Engineer: The target is an antibiotic biosynthesis monooxygenase from Sporichthya, possibly just one domain: MLLVARVPGITDPTEFQAEAEAALAALATRPGWVSGRIGRALDDPDCWVLVCEWDDVGSGRRGLTTGAVRIAIMPLMARLPNEPGTFEIVSCA

The starting nanobody, numbered sequentially along its chain, is: EVQLQASGGGLVQAGGSLRLSCAASGSLFLVLAMAWYRQSPGKERELVAKSSYSGTSYADSVKGRFTISNDAAKNTVDLQMNSLKPEDTAVYYCNAGYYDFGSPNFRKTEVWGQGTQVTVSS

Predicted structure:
Amino acid sequence: MLLVARVPGITDPTEFQAEAEAALAALATRPGWVSGRIGRALDDPDCWVLVCEWDDVGSGRRGLTTGAVRIAIMPLMARLPNEPGTFEIVSCA
Amino acid sequence: EVQLQASGGGLVQAGGSLRLSCAASGSLFLVLAMAWYRQSPGKERELVAKSSYSGTSYADSVKGRFTISNDAAKNTVDLQMNSLKPEDTAVYYCNAGYYDFGSPNFRKTEVWGQGTQVTVSS
Repeated sequence: MLLVARVPGITDPTEFQAEAEAALAALATRPGWVSGRIGRALDDPDCWVLVCEWDDVGSGRRGLTTGAVRIAIMPLMARLPNEPGTFEIVSCA
Repeated sequence: EVQLQASGGGLVQAGGSLRLSCAASGSLFLVLAMAWYRQSPGKERELVAKSSYSGTSYADSVKGRFTISNDAAKNTVDLQMNSLKPEDTAVYYCNAGYYDFGSPNFRKTEVWGQGTQVTVSS
């Protein structure tokens, strides 16, 4: 499963990056985690992207709802836009 | 689906205190914010107090008298109501904003409790 979220309008980049790194570190302790990336738009320094990958949808759902990581991911998850951001992986190269 | 269970309402004399409690339960969810609202007969529902990861806020009419506190690990929020006045008489509703990870697309949504009556008599 992929989680892909564009996060525009970040005016506090140091705080946002710290929140995102803490969230990724917590998620990485859970079974089925593959990778997480935080990027910034090349032409808009206030726009960030989060890209997370899990082995499957079940691993992603369990990881995101596990009590052990919940407090750590809350600041990041609260900033994400309310739009479709989770995807099934249908092909890899 | 997330459900809210609220408790602690009742009848109290002016100057008294009550503590409301609300707990969120369900599966595959992450609570982002919890709040207390109230509604008096003939009036619109109004925000009383809100707690989120970014802090707390209060209606001007309750500042200094009411205190909201949360336990993010337990998904609970409490409202300590001190120095109660007859004007505080209302049905109090707990509200939660949360991620629903049980849906096909992870969505932010909200849920309301059933409400609890608080009556303040002189």

Analyst: Every structure and outcome here is a computed prediction, untested by experiment.

Engineer: The first round is L28Y in CDR1, where the binder's Leu28 rests on target Thr65. Does it favour predicted binding or disfavour it?

Analyst: Neither, it seems. Tyr28 lies against target Arg61 instead, apparently trading one contact for another. The parent sequence stays unchanged.

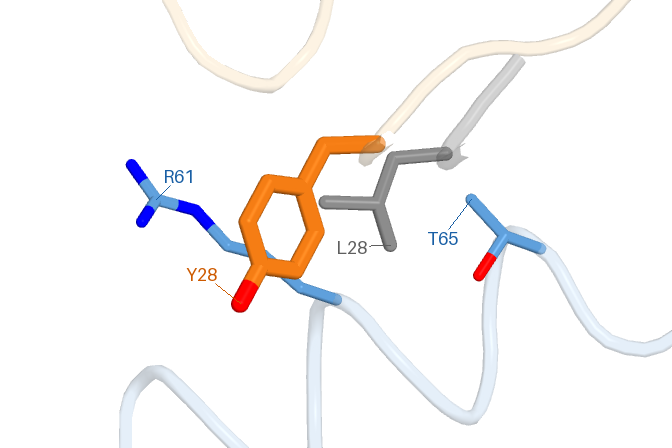
L28Y beside target Arg61 and Thr65, with the old side chain gray, the new one orange and target residues blue. Only one of the repeated predictions is pictured each time, with dashes for its possible hydrogen bonds; the text goes by what most predictions agree on, which may be fewer bonds.

Engineer: The binder's CDR2 Tyr53 covers target Met74, Pro75 and Ala78, while its CDR3 Tyr99 touches target Met77 and hydrogen-bonds to that residue's backbone. Would Y53T/Y99L hurt the modelled grip?

Analyst: Yes, it should weaken binding, and no reliable pose emerges. Both side chains shrink, but their effects can't be separated.

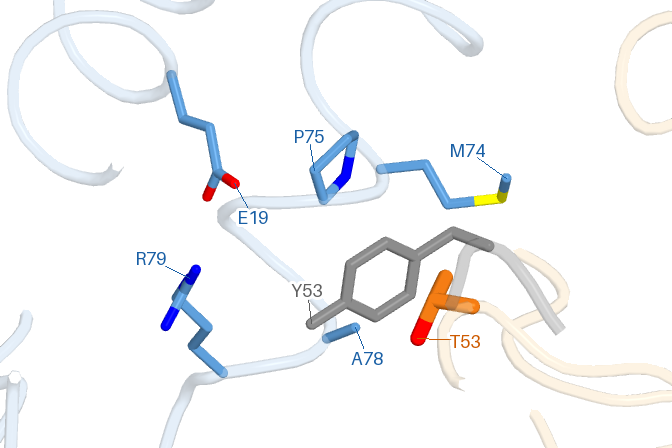
Y53T with target Met74, Pro75 and Ala78.

Engineer: Binder Leu30, in CDR1, nestles among target Arg70, Ile73, Met74 and Met77. Binder Phe106, in CDR3, meets target Met1, Arg61, Leu64 and Thr86. What's the verdict on L30D/F106W?

Analyst: Unfavourable, with weaker predicted binding and an uncertain placement. A charge in that greasy patch could be costly, as could the larger ring at 106.

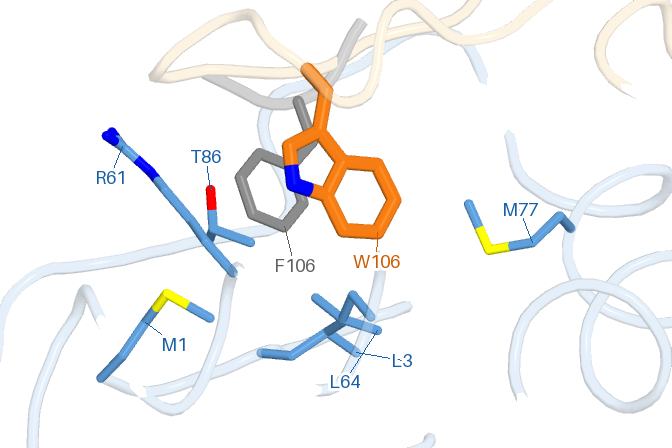
F106W with target Met1, Arg61, Leu64 and Thr86.

Engineer: The binder's CDR1 Val31 only grazes target Met74. Is V31F predicted to bind more strongly?

Analyst: No, it appears to bind more weakly, with no dependable pose. So slight an original contact doesn't explain that.

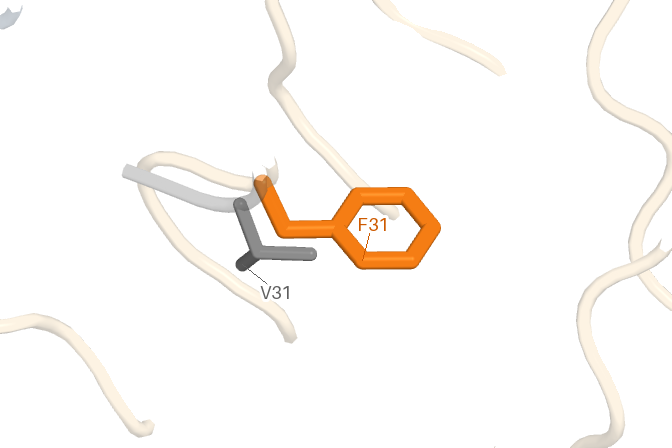
V31F, with no target residue close enough to draw.

Engineer: Leu32 in the binder's CDR1 sits against target Met77 and Ala78. Would L32Y/Y53Q, which also replaces the ring over target Met74, Pro75 and Ala78, disrupt binding?

Analyst: Yes, binding is predicted to suffer, and the docking becomes doubtful. Either mutation could be responsible.

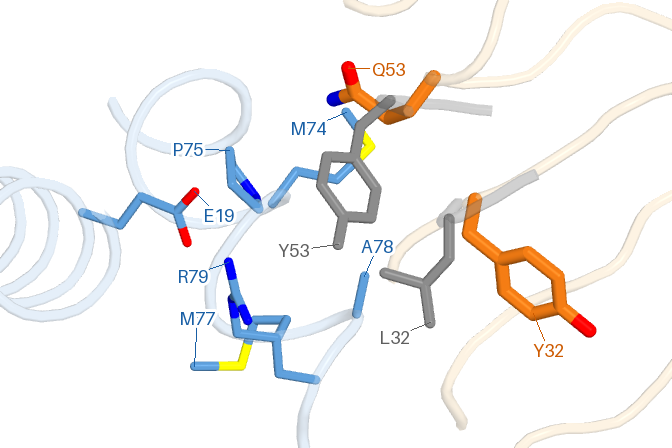
L32Y/Y53Q with target Met74, Pro75, Met77 and Ala78.

Engineer: Then take L32Y alone, at that same contact with target Met77 and Ala78. Does it favour binding or disfavour it?

Analyst: The prediction disfavours it, again without a trustworthy pose. This mutation does harm by itself, perhaps because an aromatic ring is too bulky against the helix.

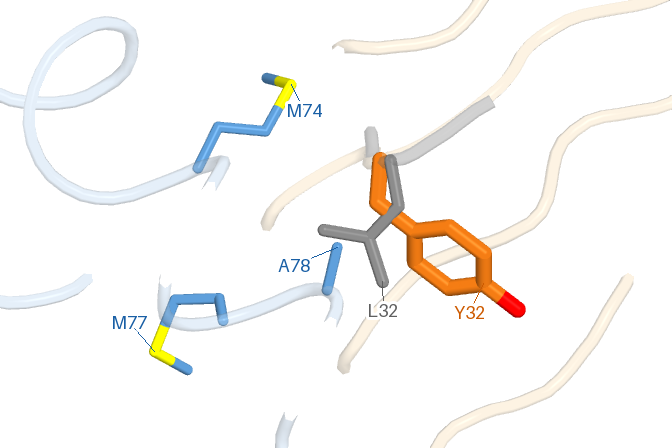
L32Y with target Met74, Met77 and Ala78.

Engineer: The binder's CDR3 Lys108 hydrogen-bonds to the backbone of target Ala78 and Leu80. It also leans on target Asn82 and bonds to it through its own backbone. Would K108F hurt the grip?

Analyst: Yes, binding is expected to weaken, and the binder finds no clear placement. Phenylalanine lacks the amine that probably serves those backbone carbonyls.

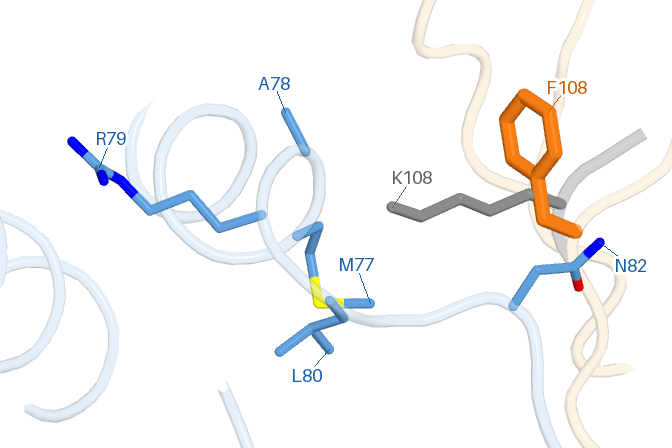
K108F with target Ala78, Leu80 and Asn82.

Engineer: Binder Leu28 still rests on target Thr65, and its CDR2 Ser54 has no lasting target contact. What's the verdict on L28Y/S54R?

Analyst: Very favourable: predicted binding improves greatly, and this becomes the parent sequence. Tyr28 spans target Arg61 and Thr65, while Arg54 sits near target Arg79, a like charge that should repel. L28Y alone was neutral, which points to S54R or the combination, but the contacts don't explain the gain.

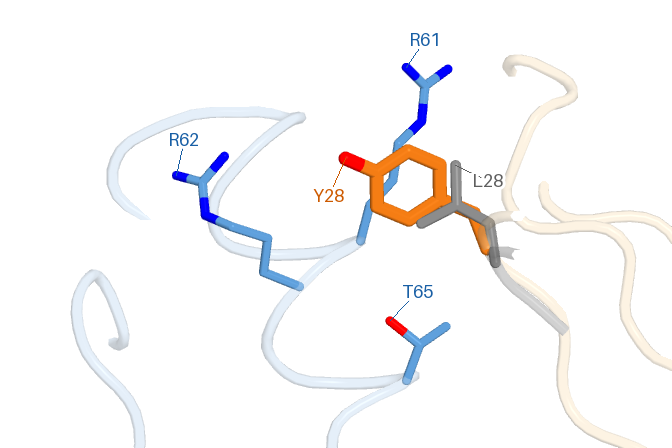
L28Y with target Arg61, Arg62 and Thr65.

Engineer: Binder Tyr99 now touches target Pro84 as well as Met77, keeping its bond to the Met77 backbone. Is Y99F predicted to bind more strongly?

Analyst: No, it appears weaker. Phe99 keeps the Met77 packing but loses the hydrogen bond and Pro84, and binder Phe106 shifts away from target Met1 and Leu64. The missing hydroxyl suggests a donor is useful here.

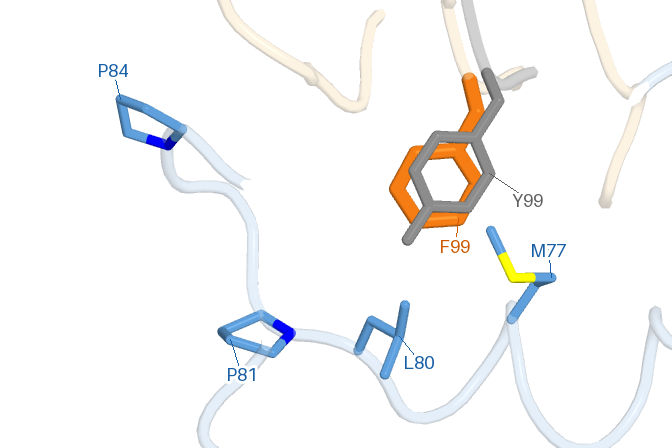
Y99F with target Met77 and Pro84.

Engineer: Would Y53V disrupt binding, given that binder Tyr53 covers target Met74, Pro75 and Ala78?

Analyst: No, it enhances predicted binding and joins the parent sequence. Val53 touches only Met74, so the gain isn't from added contact. A compact nonpolar residue may settle better on this helix. The polar threonine and glutamine came with other mutations, so they can't confirm that.

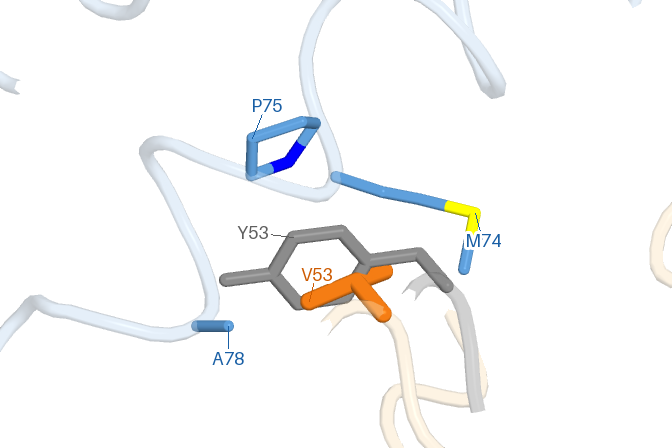
Y53V with target Met74, Pro75 and Ala78.

Engineer: Binder Lys108 now bonds to the backbone of target Met77, Ala78 and Leu80, and still engages Asn82. Does K108T favour binding or disfavour it?

Analyst: It strongly disfavours it in the model. Thr108 hydrogen-bonds with target Asn82, but the bonds to the target's backbone vanish. Threonine is probably too short to reach it.

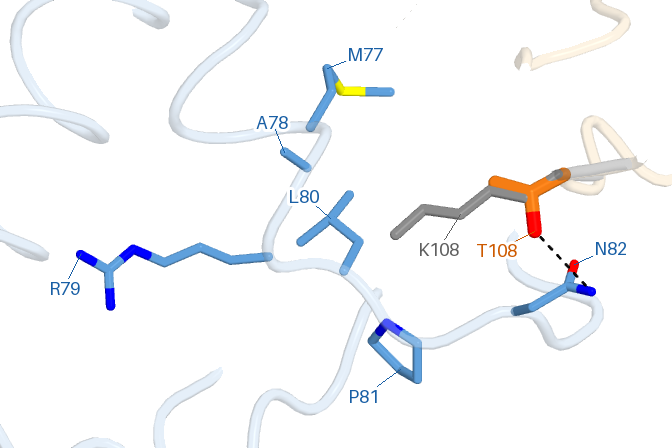
K108T with target Met77, Ala78, Leu80 and Asn82.

Engineer: Would F106I hurt the grip, with binder Phe106 lying against target Met1, Arg61, Leu64 and Thr86?

Analyst: Yes, it would weaken predicted binding. Ile106 keeps Thr86 and picks up target Pro84, but leaves the others. The flat ring seems to fill this site better than a smaller, branched chain.

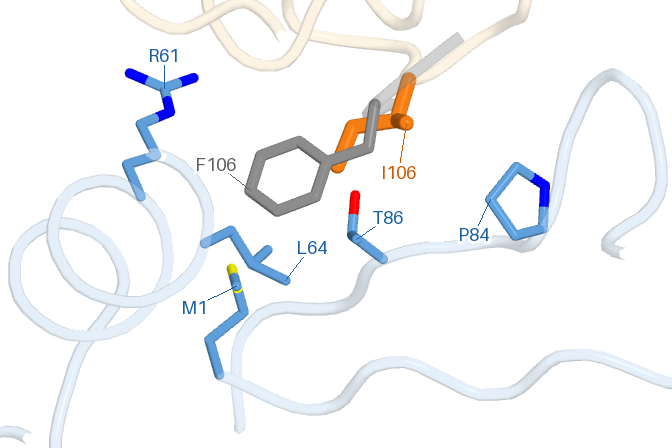
F106I with target Met1, Arg61, Leu64, Pro84 and Thr86.

Engineer: What's the verdict on L30F, where binder Leu30 fits among target Arg70, Ile73, Met74 and Met77?

Analyst: Very unfavourable, with much weaker predicted binding. Phe30 has the same neighbours, yet the backbones of binder Ala73 and Pro104 lose hydrogen bonds to target Arg70 and Thr86, respectively. The extra bulk may nudge the binder out of position.

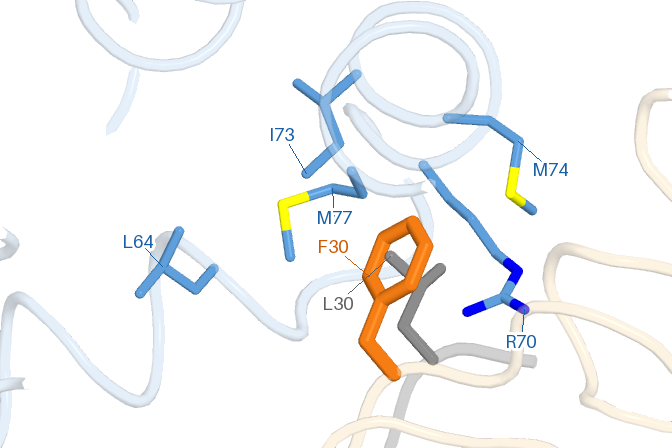
L30F with target Arg70, Ile73, Met74 and Met77.

Engineer: Binder Leu32 contacts target Met77 and Ala78, and its CDR3 Gly102 just brushes target Arg61. Is L32F/G102L predicted to bind more strongly?

Analyst: No, it appears far weaker. Phe32 holds no stable target contact, and Leu102 still hardly meets Arg61. That echoes L32Y, though losing glycine's flexibility could also contribute.

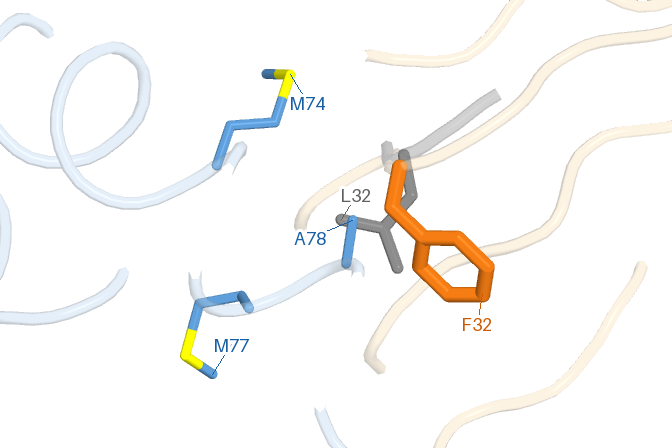
L32F with target Met74, Met77 and Ala78.

Engineer: In the current parent sequence, binder Tyr99 simply rests on target Met77. Would Y99W disrupt binding?

Analyst: No, it enhances modelled binding and is carried forward. Trp99 hydrogen-bonds to the Met77 backbone and packs against both Met77 and target Leu80. Its indole offers a broad surface and a donor, which plausibly explains why it helps where phenylalanine hurts.

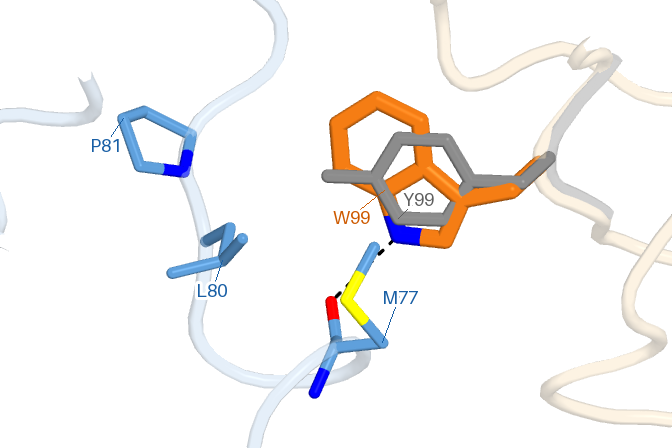
Y99W with target Met77, Leu80 and Pro81.

Engineer: Back to binder Leu30, among target Arg70, Ile73, Met74 and Met77. Does L30I favour binding or disfavour it?

Analyst: Neither, the prediction suggests, so leucine stays. Ile30 keeps Arg70 and Ile73 but loses the methionines, and some CDR3 hydrogen bonds to target Arg61 and Thr86 disappear. Those losses show no clear cost, so a similarly sized aliphatic residue seems tolerated.

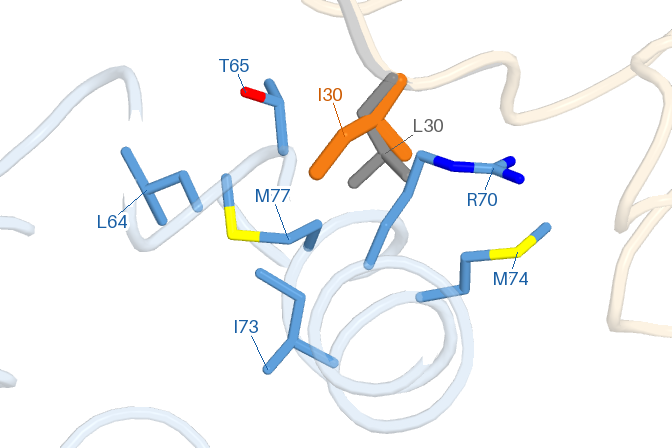
L30I with target Arg70, Ile73, Met74 and Met77.

Engineer: Binder Lys108 now bonds to the backbone of target Leu80 and still holds Asn82. Would K108S hurt the grip?

Analyst: Yes, predicted binding weakens greatly. Ser108 retains only its backbone bond to Asn82. With threonine and phenylalanine also faring worse, this position seems to need both length and a charged, hydrogen-donating tip.

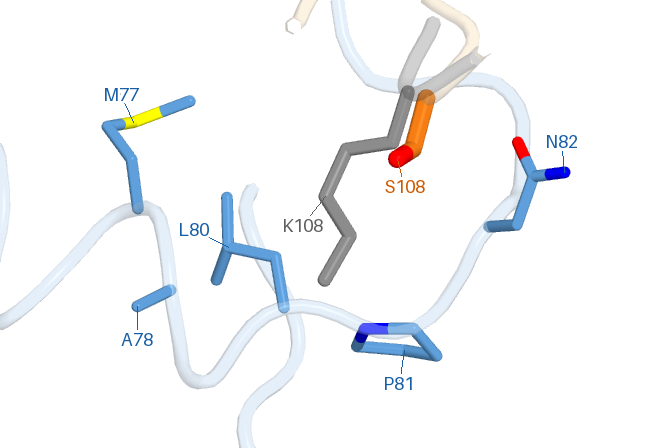
K108S with target Ala78, Leu80 and Asn82.

Engineer: Which design comes out best overall?

Analyst: The one carrying L28Y/Y53V/S54R/Y99W, with a confidently modelled interface and far better predicted binding than the start: EVQLQASGGGLVQAGGSLRLSCAASGSYFLVLAMAWYRQSPGKERELVAKSSVRGTSYADSVKGRFTISNDAAKNTVDLQMNSLKPEDTAVYYCNAGYWDFGSPNFRKTEVWGQGTQVTVSS

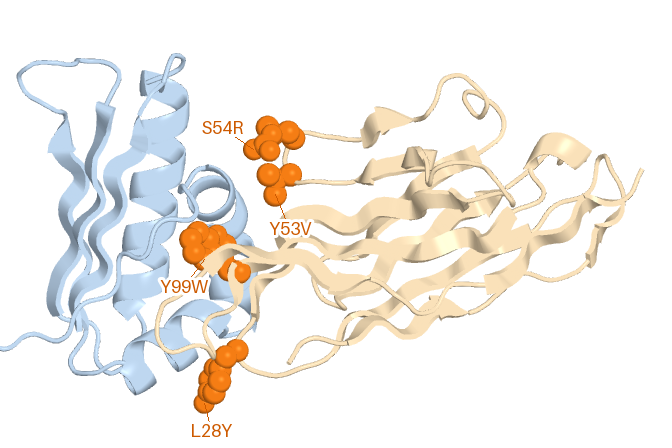
The final complex, with the target pale blue, the binder pale orange and side chains that differ from the start as orange spheres.

Engineer: What does this target want from a binder?

Analyst: The predictions favour compact nonpolar side chains along the target helix bearing Met74, Met77 and Ala78: leucine or isoleucine at binder position 30, leucine at 32 and valine at 53. They also favour Tyr28, against target Arg61 and Arg62, together with Arg54, although that pair's benefit remains unexplained.

In the binder's CDR3, they favour a large aromatic donor at 99, phenylalanine at 106, and lysine at 108 reaching the target backbone around Leu80. Other contacts have no isolated test: binder Phe101 packs against target Leu64, Thr65 and Met77, the binder's backbone from 101 to 103 bonds to target Arg61, and framework Ala72, Ala73 and Asn75 hold target Arg70.

The predictions argue against aromatic bulk at binder positions 30 to 32, swapping the ring at 106 for isoleucine, removing the donor at 99, and shortening Lys108 or making it nonpolar.